# Changing a minibinder against a GatB/YqeY domain-containing protein

An arginine projects from a helix of the target, a GatB/YqeY domain-containing protein, placing a positive charge beside a patch of alanine, leucine and methionine. A helical minibinder of 67 residues is modelled against this surface. All structures and outcomes here come from computational prediction, with no laboratory measurement.

Target sequence: MLRDKISNALKAAQEDKSKRRAATLRLISAAIMDRDIAAREQGRDGLSDEELMTLLQTMLGQREQEGAHCEACGKIELAAQERDEADMIREFLPSQLSEYEMKLVCQTVVECVEARGLRDMGRCMAELKVRYPGQMDFAKASCLVKQMLRAPQ

Starting binder: MDAANRAITERRLRELVAVMNLYLAGDPDAREEMPDMARRILAVDPDIAAPLIDRAYEEFRRELRRR

A model of the two together, with the target as the first chain:
């Protein structure tokens, strides 16, 4: 269970006196608690592992984007902090596909499900999520698949 | 520029509030992290961040008094 892995990592970071790691894991724990509260308000018991991977992927993407912005603005200490947090979040996700790899697997899935138009978006995205859970930003992948389905082959 | 700084500030502010809520839920170590988080938010753009941080702390103090 991914939830248990995160909880155990926080406990280990506290015992090792790893302040930066503990702070990041506590930030992750706080985000999970907020989402669990929202899920319980909708009658669910809390986040599933799949929803937790989606949360972590969102947090990772935010750090990568903001780190690049901070770096472009010359805020080097802030950029380094974003990078450090992203590295720790990445420990709980599978290996991320590069932009080139993401384009390749999106094209492969479009071909495999024999998608012909935008009505097939749902099937394409469902297949990507089955094959590559937590390995890509699915909002970016959705844009790529949409472009592929508009372009004639 | 102001739109990007505002988005970063608001995201980091939501994370600070989430850590405040973790403390209110019984994690005493969470409170020690709050000043560093606030300083990092201010470093993005103090004019945008300062009033938002002040409001978040006022609400946090209000919640502490209810407990």
């Amino acid at each position: 269970m991914l939830r248990d892995k995160i909880s155990n990592a926080l406990k280990a970071a506290q015992e090792d006196k790893s302040k930066r790691r503990a702070a990041t894991l506590r930030l992750i724990s706080a985000a999970i608690m907020d989402r669990d509260i929202a899920a319980r308000e909708q009658g669910r018991d809390g986040l599933s592992d799949e929803e937790l991977m989606t949360l972590l992927q969102t947090m990772l993407g935010q750090r990568e984007q903001e780190g690049a912005h901070c770096e472009a603005c010359g805020k080097i200490e802030l950029a380094a902090q974003e990078r450090d947090e992203a590295d720790m979040i990445r420990e709980f996700l599978p290996s991320q596909l590069s932009e080139y790899e993401m384009k390749l697997v999106c094209q492969t899935v479009v071909e495999c499900v024999e998608a012909r138009g935008l009505r097939d978006m749902g099937r394409c995205m469902a297949e990507l999520k089955v094959r590559y859970p937590g390995q890509m930003d699915f909002a970016k992948a959705s844009c790529l698949v949409k472009q592929m389905l508009r372009a004639p082959q | 520029m102001d739109a990007a700084n505002r988005a970063i500030t608001e995201r980091r502010l939501r994370e600070l509030v989430a850590v405040m809520n973790l403390y209110l839920a019984g994690d005493p170590d969470a409170r020690e992290e709050m000043p560093d988080m606030a300083r990092r938010i201010l470093a993005v753009d103090p004019d945008i961040a300062a009033p938002l941080i002040d409001r978040a702390y006022e609400e946090f103090r209000r919640e502490l008094r209810r407990r």

Each mutant is made from, and compared with, the best design so far, called the reference.

## Alanine 18 to valine

Does alanine 18 to valine make the binder stick better? No, predicted binding stays roughly where it was. The binder's Ala18, in its first helix, rests against target Ala30. Valine only grazes target Leu27 and Ala30, and binder Leu22 and Ala25 lose their packing on target Met33. The branched side chain seems to add bulk without improving the fit.

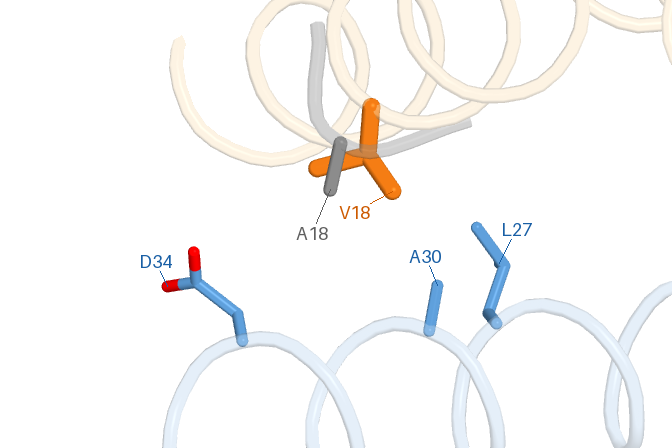
Alanine 18 to valine near target Leu27, Ala30 and Asp34, with the old side chain gray, the new one orange and target residues blue. Only one of the repeated predictions is pictured each time, with dashes for its possible hydrogen bonds; a bond that most other predictions lack is treated as absent in the text.

## Glutamate 33 to arginine

Does glutamate 33 to arginine make a weaker binder? Yes, it is predicted to be far weaker. Glu33, in the binder's second helix, lies against target Ala23 and forms a salt bridge with target Arg26. The mutant cannot be placed reliably, plausibly because positive charges would now face each other.

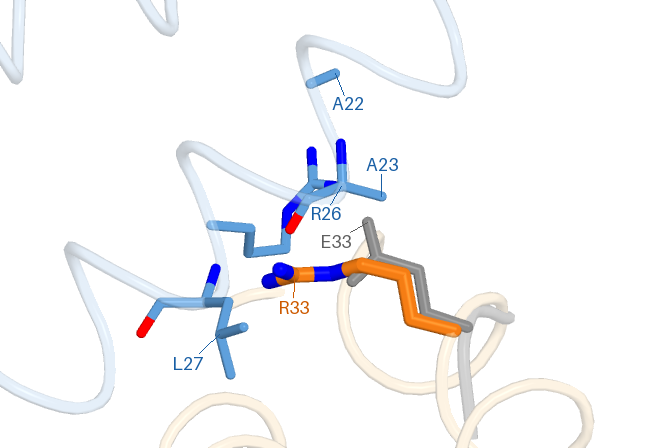
Glutamate 33 to arginine, overlaid on the reference pose, with target Ala22, Ala23, Arg26 and Leu27.

## Leucine 22 to proline

Is leucine 22 to proline a gain in affinity? No, computed affinity falls sharply. Leu22, in the binder's first helix, nestles among target Arg26, Ala30 and Met33. Proline leaves no dependable bound arrangement. It lacks both leucine's reach and a backbone amide hydrogen, so packing and helix may suffer together.

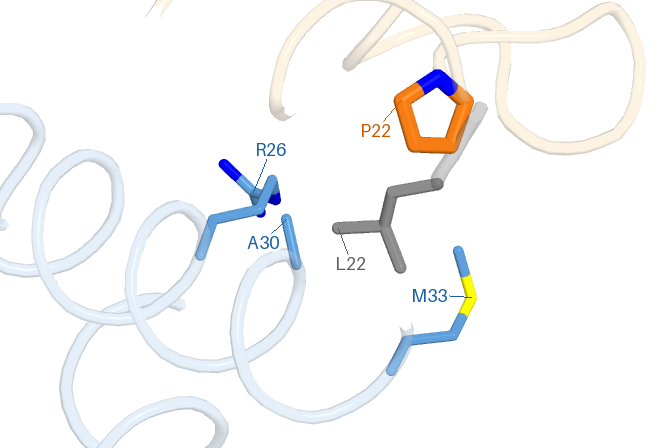
Leucine 22 to proline, overlaid on the reference pose, with target Arg26, Ala30 and Met33.

## Tyrosine 57 to phenylalanine

Up, down or flat: where does tyrosine 57 to phenylalanine take predicted binding? Up, and this mutant becomes the reference. Neither ring, on the binder's third helix, keeps contact with the target, so the interface does not explain why removing the hydroxyl helps.

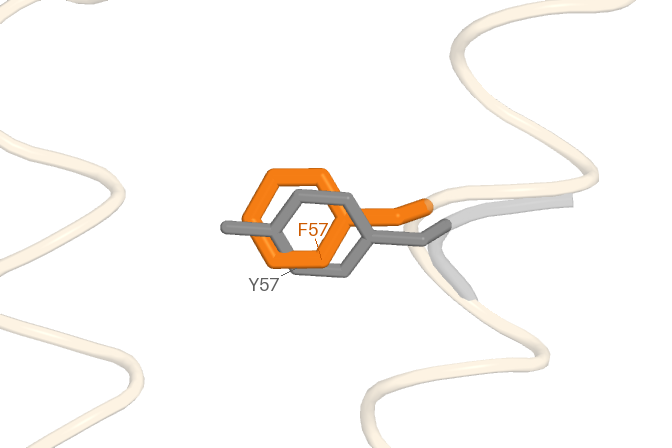
Tyrosine 57 to phenylalanine, with no target residue near enough to draw.

## Glutamate 15 to isoleucine

With glutamate 15 to isoleucine, does the binder become less sticky? Yes, far less in the prediction. Glu15, in the binder's first helix, leans on target Leu27 and pairs with the charge of target Arg63. With isoleucine the binder's placement becomes uncertain, suggesting that hydrophobic bulk cannot replace that salt bridge.

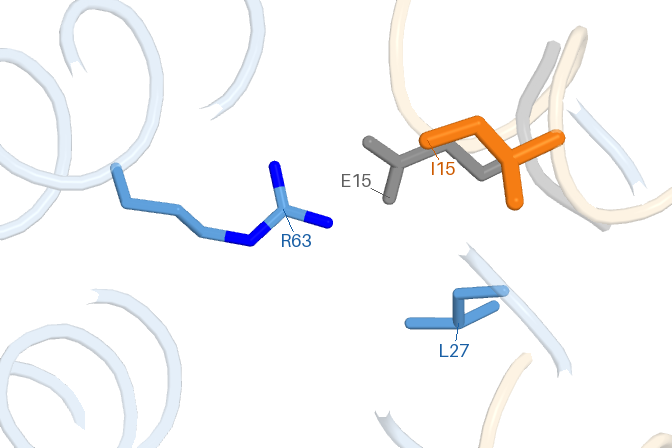
Glutamate 15 to isoleucine beside target Leu27 and Arg63.

## Leucine 22 to arginine

Does leucine 22 to arginine improve the binder's hold? No, predicted binding is much worse. Leucine's packing against target Arg26, Ala30 and Met33 gives way to a complex with no trustworthy pose. Arginine would bring charge into a largely nonpolar contact, next to a like charge, which probably accounts for the loss.

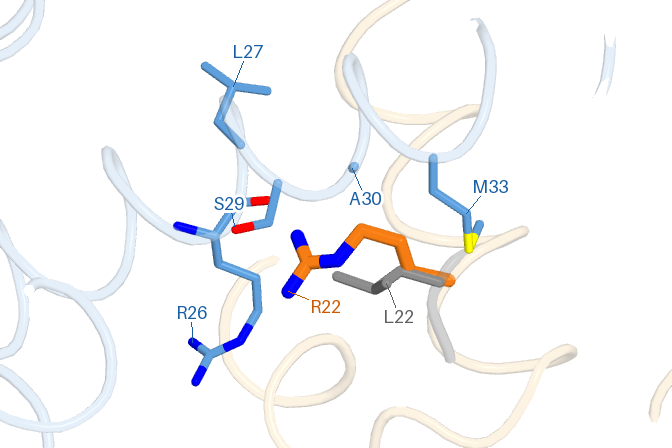
Leucine 22 to arginine, overlaid on the reference pose, with target Arg26, Leu27, Ser29, Ala30 and Met33.

## Asparagine 21 to leucine

Does asparagine 21 to leucine weaken the binder? Yes, modelled binding is weaker. Asn21, in the binder's first helix, brushes target Met33 and Asp34, while leucine brushes only Met33. A polar side chain may suit this edge better, though such light contacts are thin evidence.

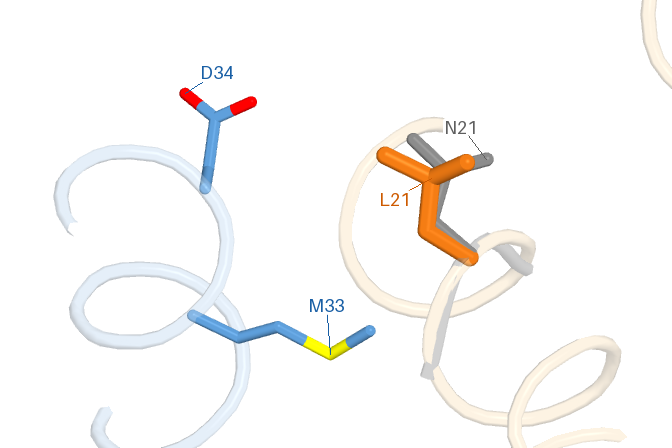
Asparagine 21 to leucine beside target Met33 and Asp34.

## Aspartate 27 to glutamine

Does aspartate 27 to glutamine raise affinity? No, it reduces predicted affinity. Asp27, in a binder loop, forms a salt bridge with target Arg26, whereas neutral glutamine finds no lasting partner on the target. Binder Glu33 gains a hydrogen bond to the backbone of target Ala23, apparently too little to compensate.

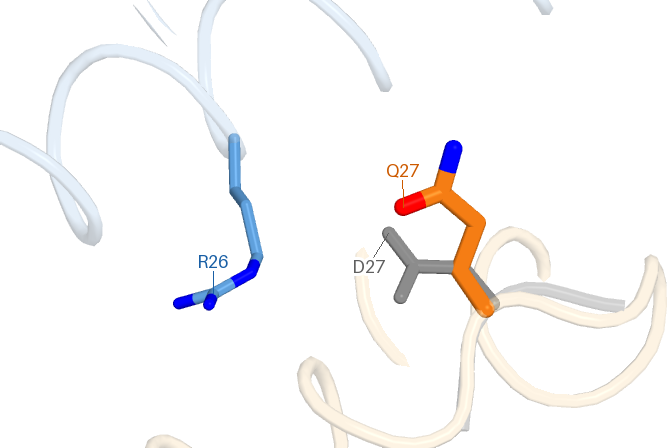
Aspartate 27 to glutamine beside target Arg26.

## Glutamate 33 to aspartate

Is predicted binding up, down or flat with glutamate 33 to aspartate? Far up, and the change joins Phe57 in the reference. The shorter acid keeps the contact with target Ala23 and the salt bridge to target Arg26, but stops packing against that arginine. Binder Asp27 and Asp29 lose their bridges to it, and Asp29 packs against it instead. The fit of a charge pair may matter more than having many.

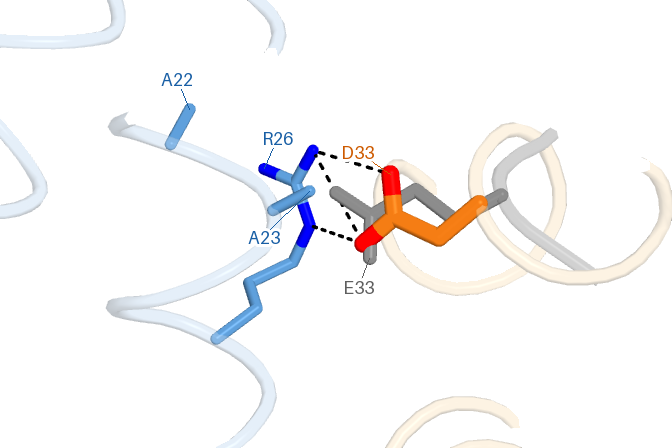
Glutamate 33 to aspartate beside target Ala22, Ala23 and Arg26.

## Aspartate 29 to tyrosine

Does aspartate 29 to tyrosine leave the binder less sticky? No, it is predicted to be about equally sticky. Asp29, in the binder's second helix, hydrogen-bonds to target Gln14 and rests on target Arg26. Tyrosine lies against both, so ring packing may offset the lost bond. Aspartate stays.

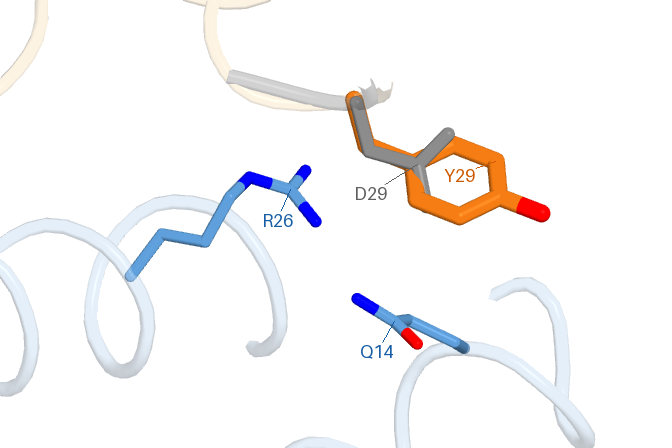
Aspartate 29 to tyrosine beside target Gln14 and Arg26.

## Leucine 22 to arginine, alongside Asp33

Does leucine 22 to arginine help now that the binder carries Asp33? No, computed binding is again far worse. Leucine still sits against target Arg26, Ala30 and Met33 in the reference, and arginine again yields no convincing complex. Rearranging the nearby acids does not appear to make room for a positive charge.

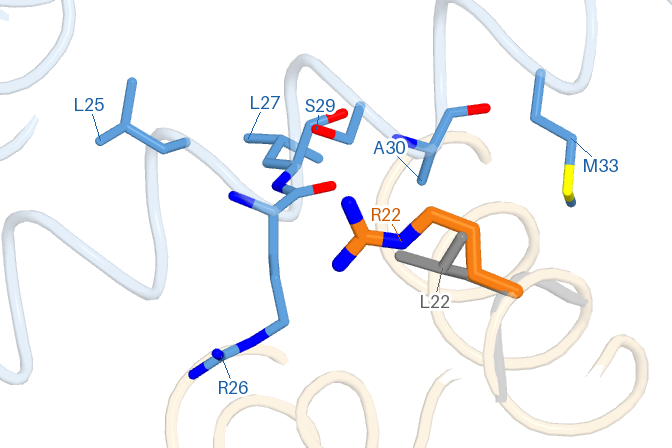
Leucine 22 to arginine, overlaid on the reference pose, with target residues including Arg26, Ala30 and Met33.

## Aspartate 33 to lysine

Is the binder weaker with aspartate 33 to lysine? Yes, predicted binding is far weaker. The acid that paired with target Arg26 is gone, and no reliable pose remains. Lysine echoes the earlier arginine here, strengthening the case for charge repulsion.

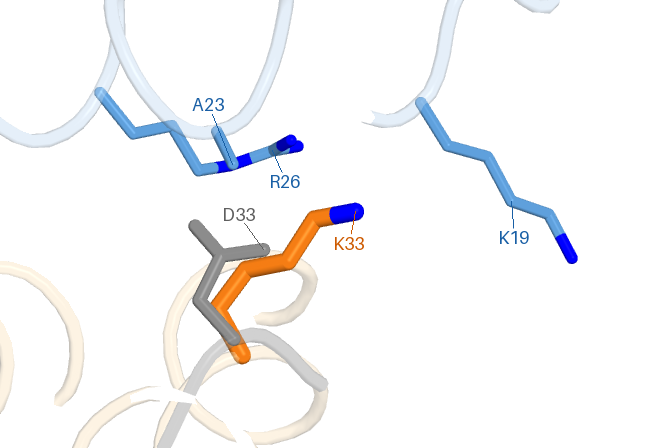
Aspartate 33 to lysine beside target Lys19, Ala23 and Arg26.

## Alanine 18 to serine

Does alanine 18 to serine bring a gain in affinity? No, predicted affinity is essentially unchanged. Serine preserves the contact with target Ala30 and adds a hydrogen bond to target Asp34. That bond may only repay the cost of displacing water, and the change is not kept.

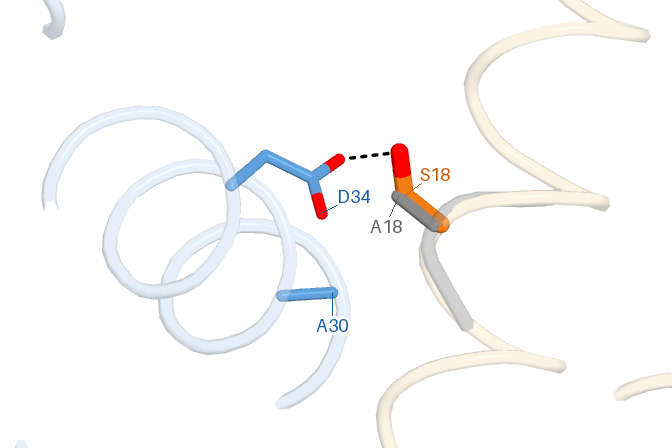
Alanine 18 to serine beside target Ala30 and Asp34.

## Alanine 18 to leucine

Up, down or flat: how does alanine 18 to leucine affect modelled binding? Up, and Leu18 enters the reference. Where alanine met target Ala30, leucine extends to target Ala31 and Asp34. It is longer than valine or serine and, unlike valine, branches away from the backbone, which may let it settle on more of the target's helix.

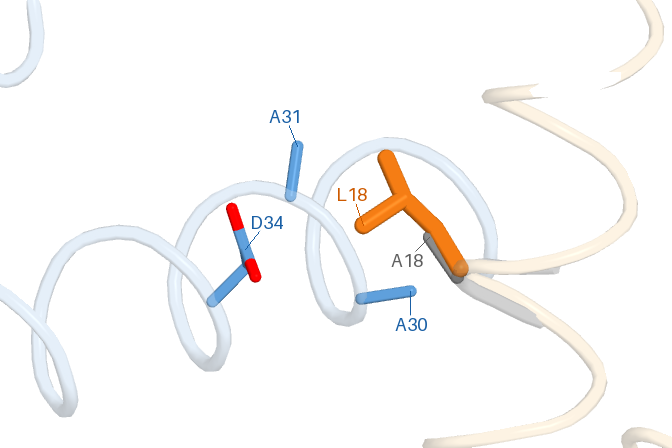
Alanine 18 to leucine beside target Ala30, Ala31 and Asp34.

## Alanine 30 to glutamine

Does changing the binder's alanine 30 to glutamine make it less sticky? Yes, it is expected to be much less so. This second-helix alanine just skims target Arg26. Glutamine skims target Arg26 and Ala30, while binder Leu22 loses its packing on that arginine. The larger side chain may crowd a neighboring contact without supplying a firm one of its own.

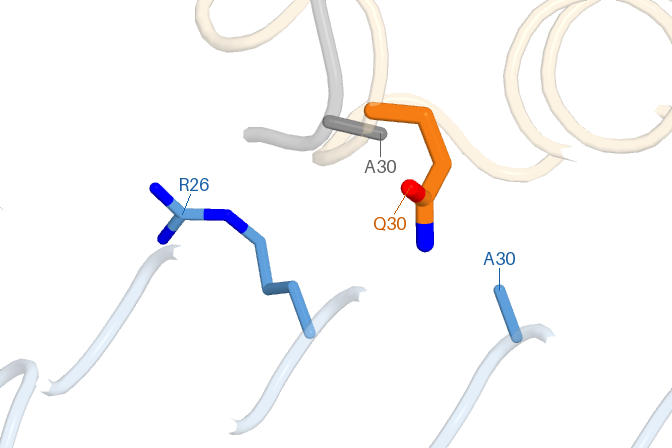
Binder alanine 30 to glutamine beside target Arg26 and Ala30.

## Aspartate 33 to methionine

Does aspartate 33 to methionine give a weaker binder? No, predicted binding is about the same. Methionine gives up the salt bridge but lies along target Ala23 and Arg26, while binder Asp27 and Asp29 regain their bridges to that arginine. An acid at position 33 thus seems dispensable when packing and neighboring acids compensate. The reference keeps Asp33.

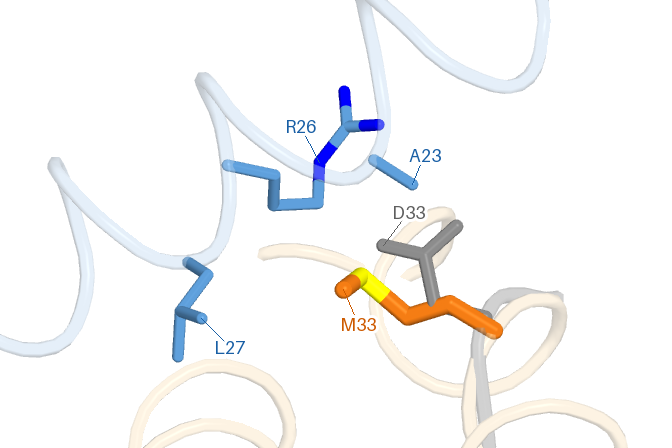
Aspartate 33 to methionine beside target Ala23, Arg26 and Leu27.

## Valine 44 to alanine

Does valine 44 to alanine increase affinity? No, computed affinity holds level, and valine stays. At this position in the binder's second helix, both residues make a backbone hydrogen bond with target Lys75, which probably explains why trimming the side chain matters little.

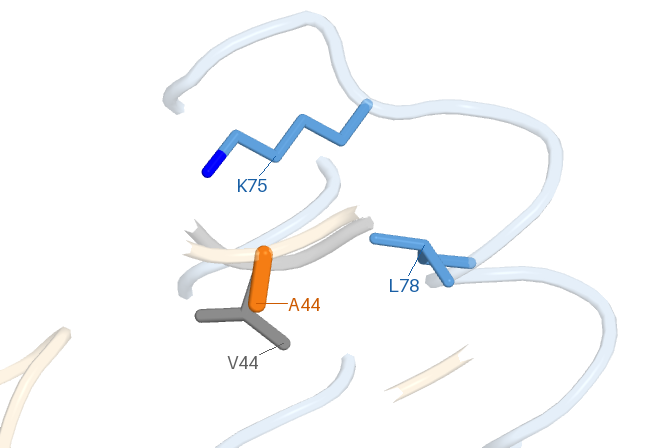
Valine 44 to alanine beside target Lys75 and Leu78.

## Aspartate 29 to threonine

Up, down or flat: what is predicted for binding with aspartate 29 to threonine? Flat, so aspartate remains. Threonine still rests against target Arg26 and hydrogen-bonds to it in place of target Gln14, apparently an even trade.

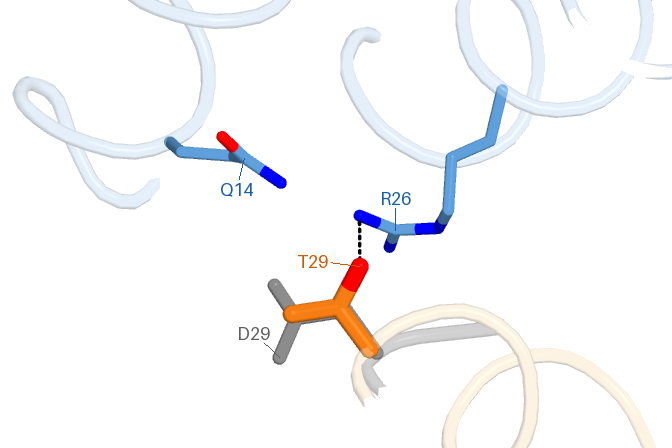
Aspartate 29 to threonine beside target Gln14 and Arg26.

## The resulting design and what the target wants

The best design carries tyrosine 57 to phenylalanine, glutamate 33 to aspartate and alanine 18 to leucine. Its predicted binding is far better than the starting binder's, and its interface is modelled with confidence.

Final binder: MDAANRAITERRLRELVLVMNLYLAGDPDAREDMPDMARRILAVDPDIAAPLIDRAFEEFRRELRRR

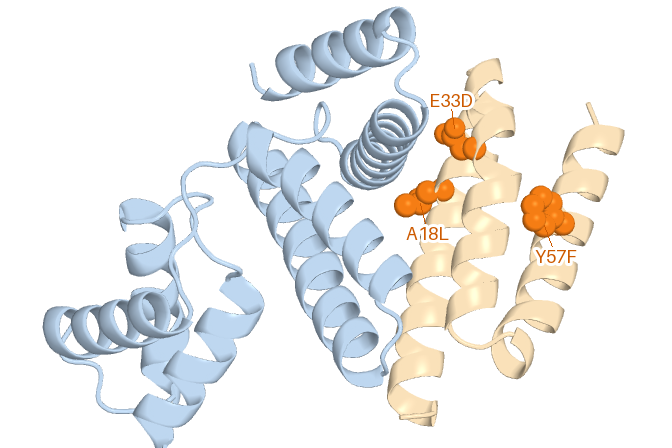
The final complex, with the target pale blue, the binder pale orange and side chains that differ from the start as orange spheres.

The predictions favor a binder fitted around target Arg26 and the nonpolar patch beside it. On the binder's first helix, they favor leucine at 22 against target Arg26, Ala30 and Met33, leucine at 18 reaching target Ala31 and Asp34, and glutamate at 15 paired with target Arg63. On the second helix, they favor small alanine at 30 and aspartate at 33, with methionine doing about as well there. Phenylalanine is preferred to tyrosine at binder position 57, for reasons the contacts do not reveal.

Binder positions 29 and 44 tolerate the changes tried. Binder Arg11, Arg12 and Arg40 form modelled salt bridges with target Glu66, Glu82 and Glu85 respectively, although no mutant tests their importance.

In the binder, the predictions argue most strongly against positive charge at 22 or 33, proline at 22, isoleucine at 15 and glutamine at 30. They also disfavor leucine at 21 and, at least while Glu33 is present, glutamine at 27.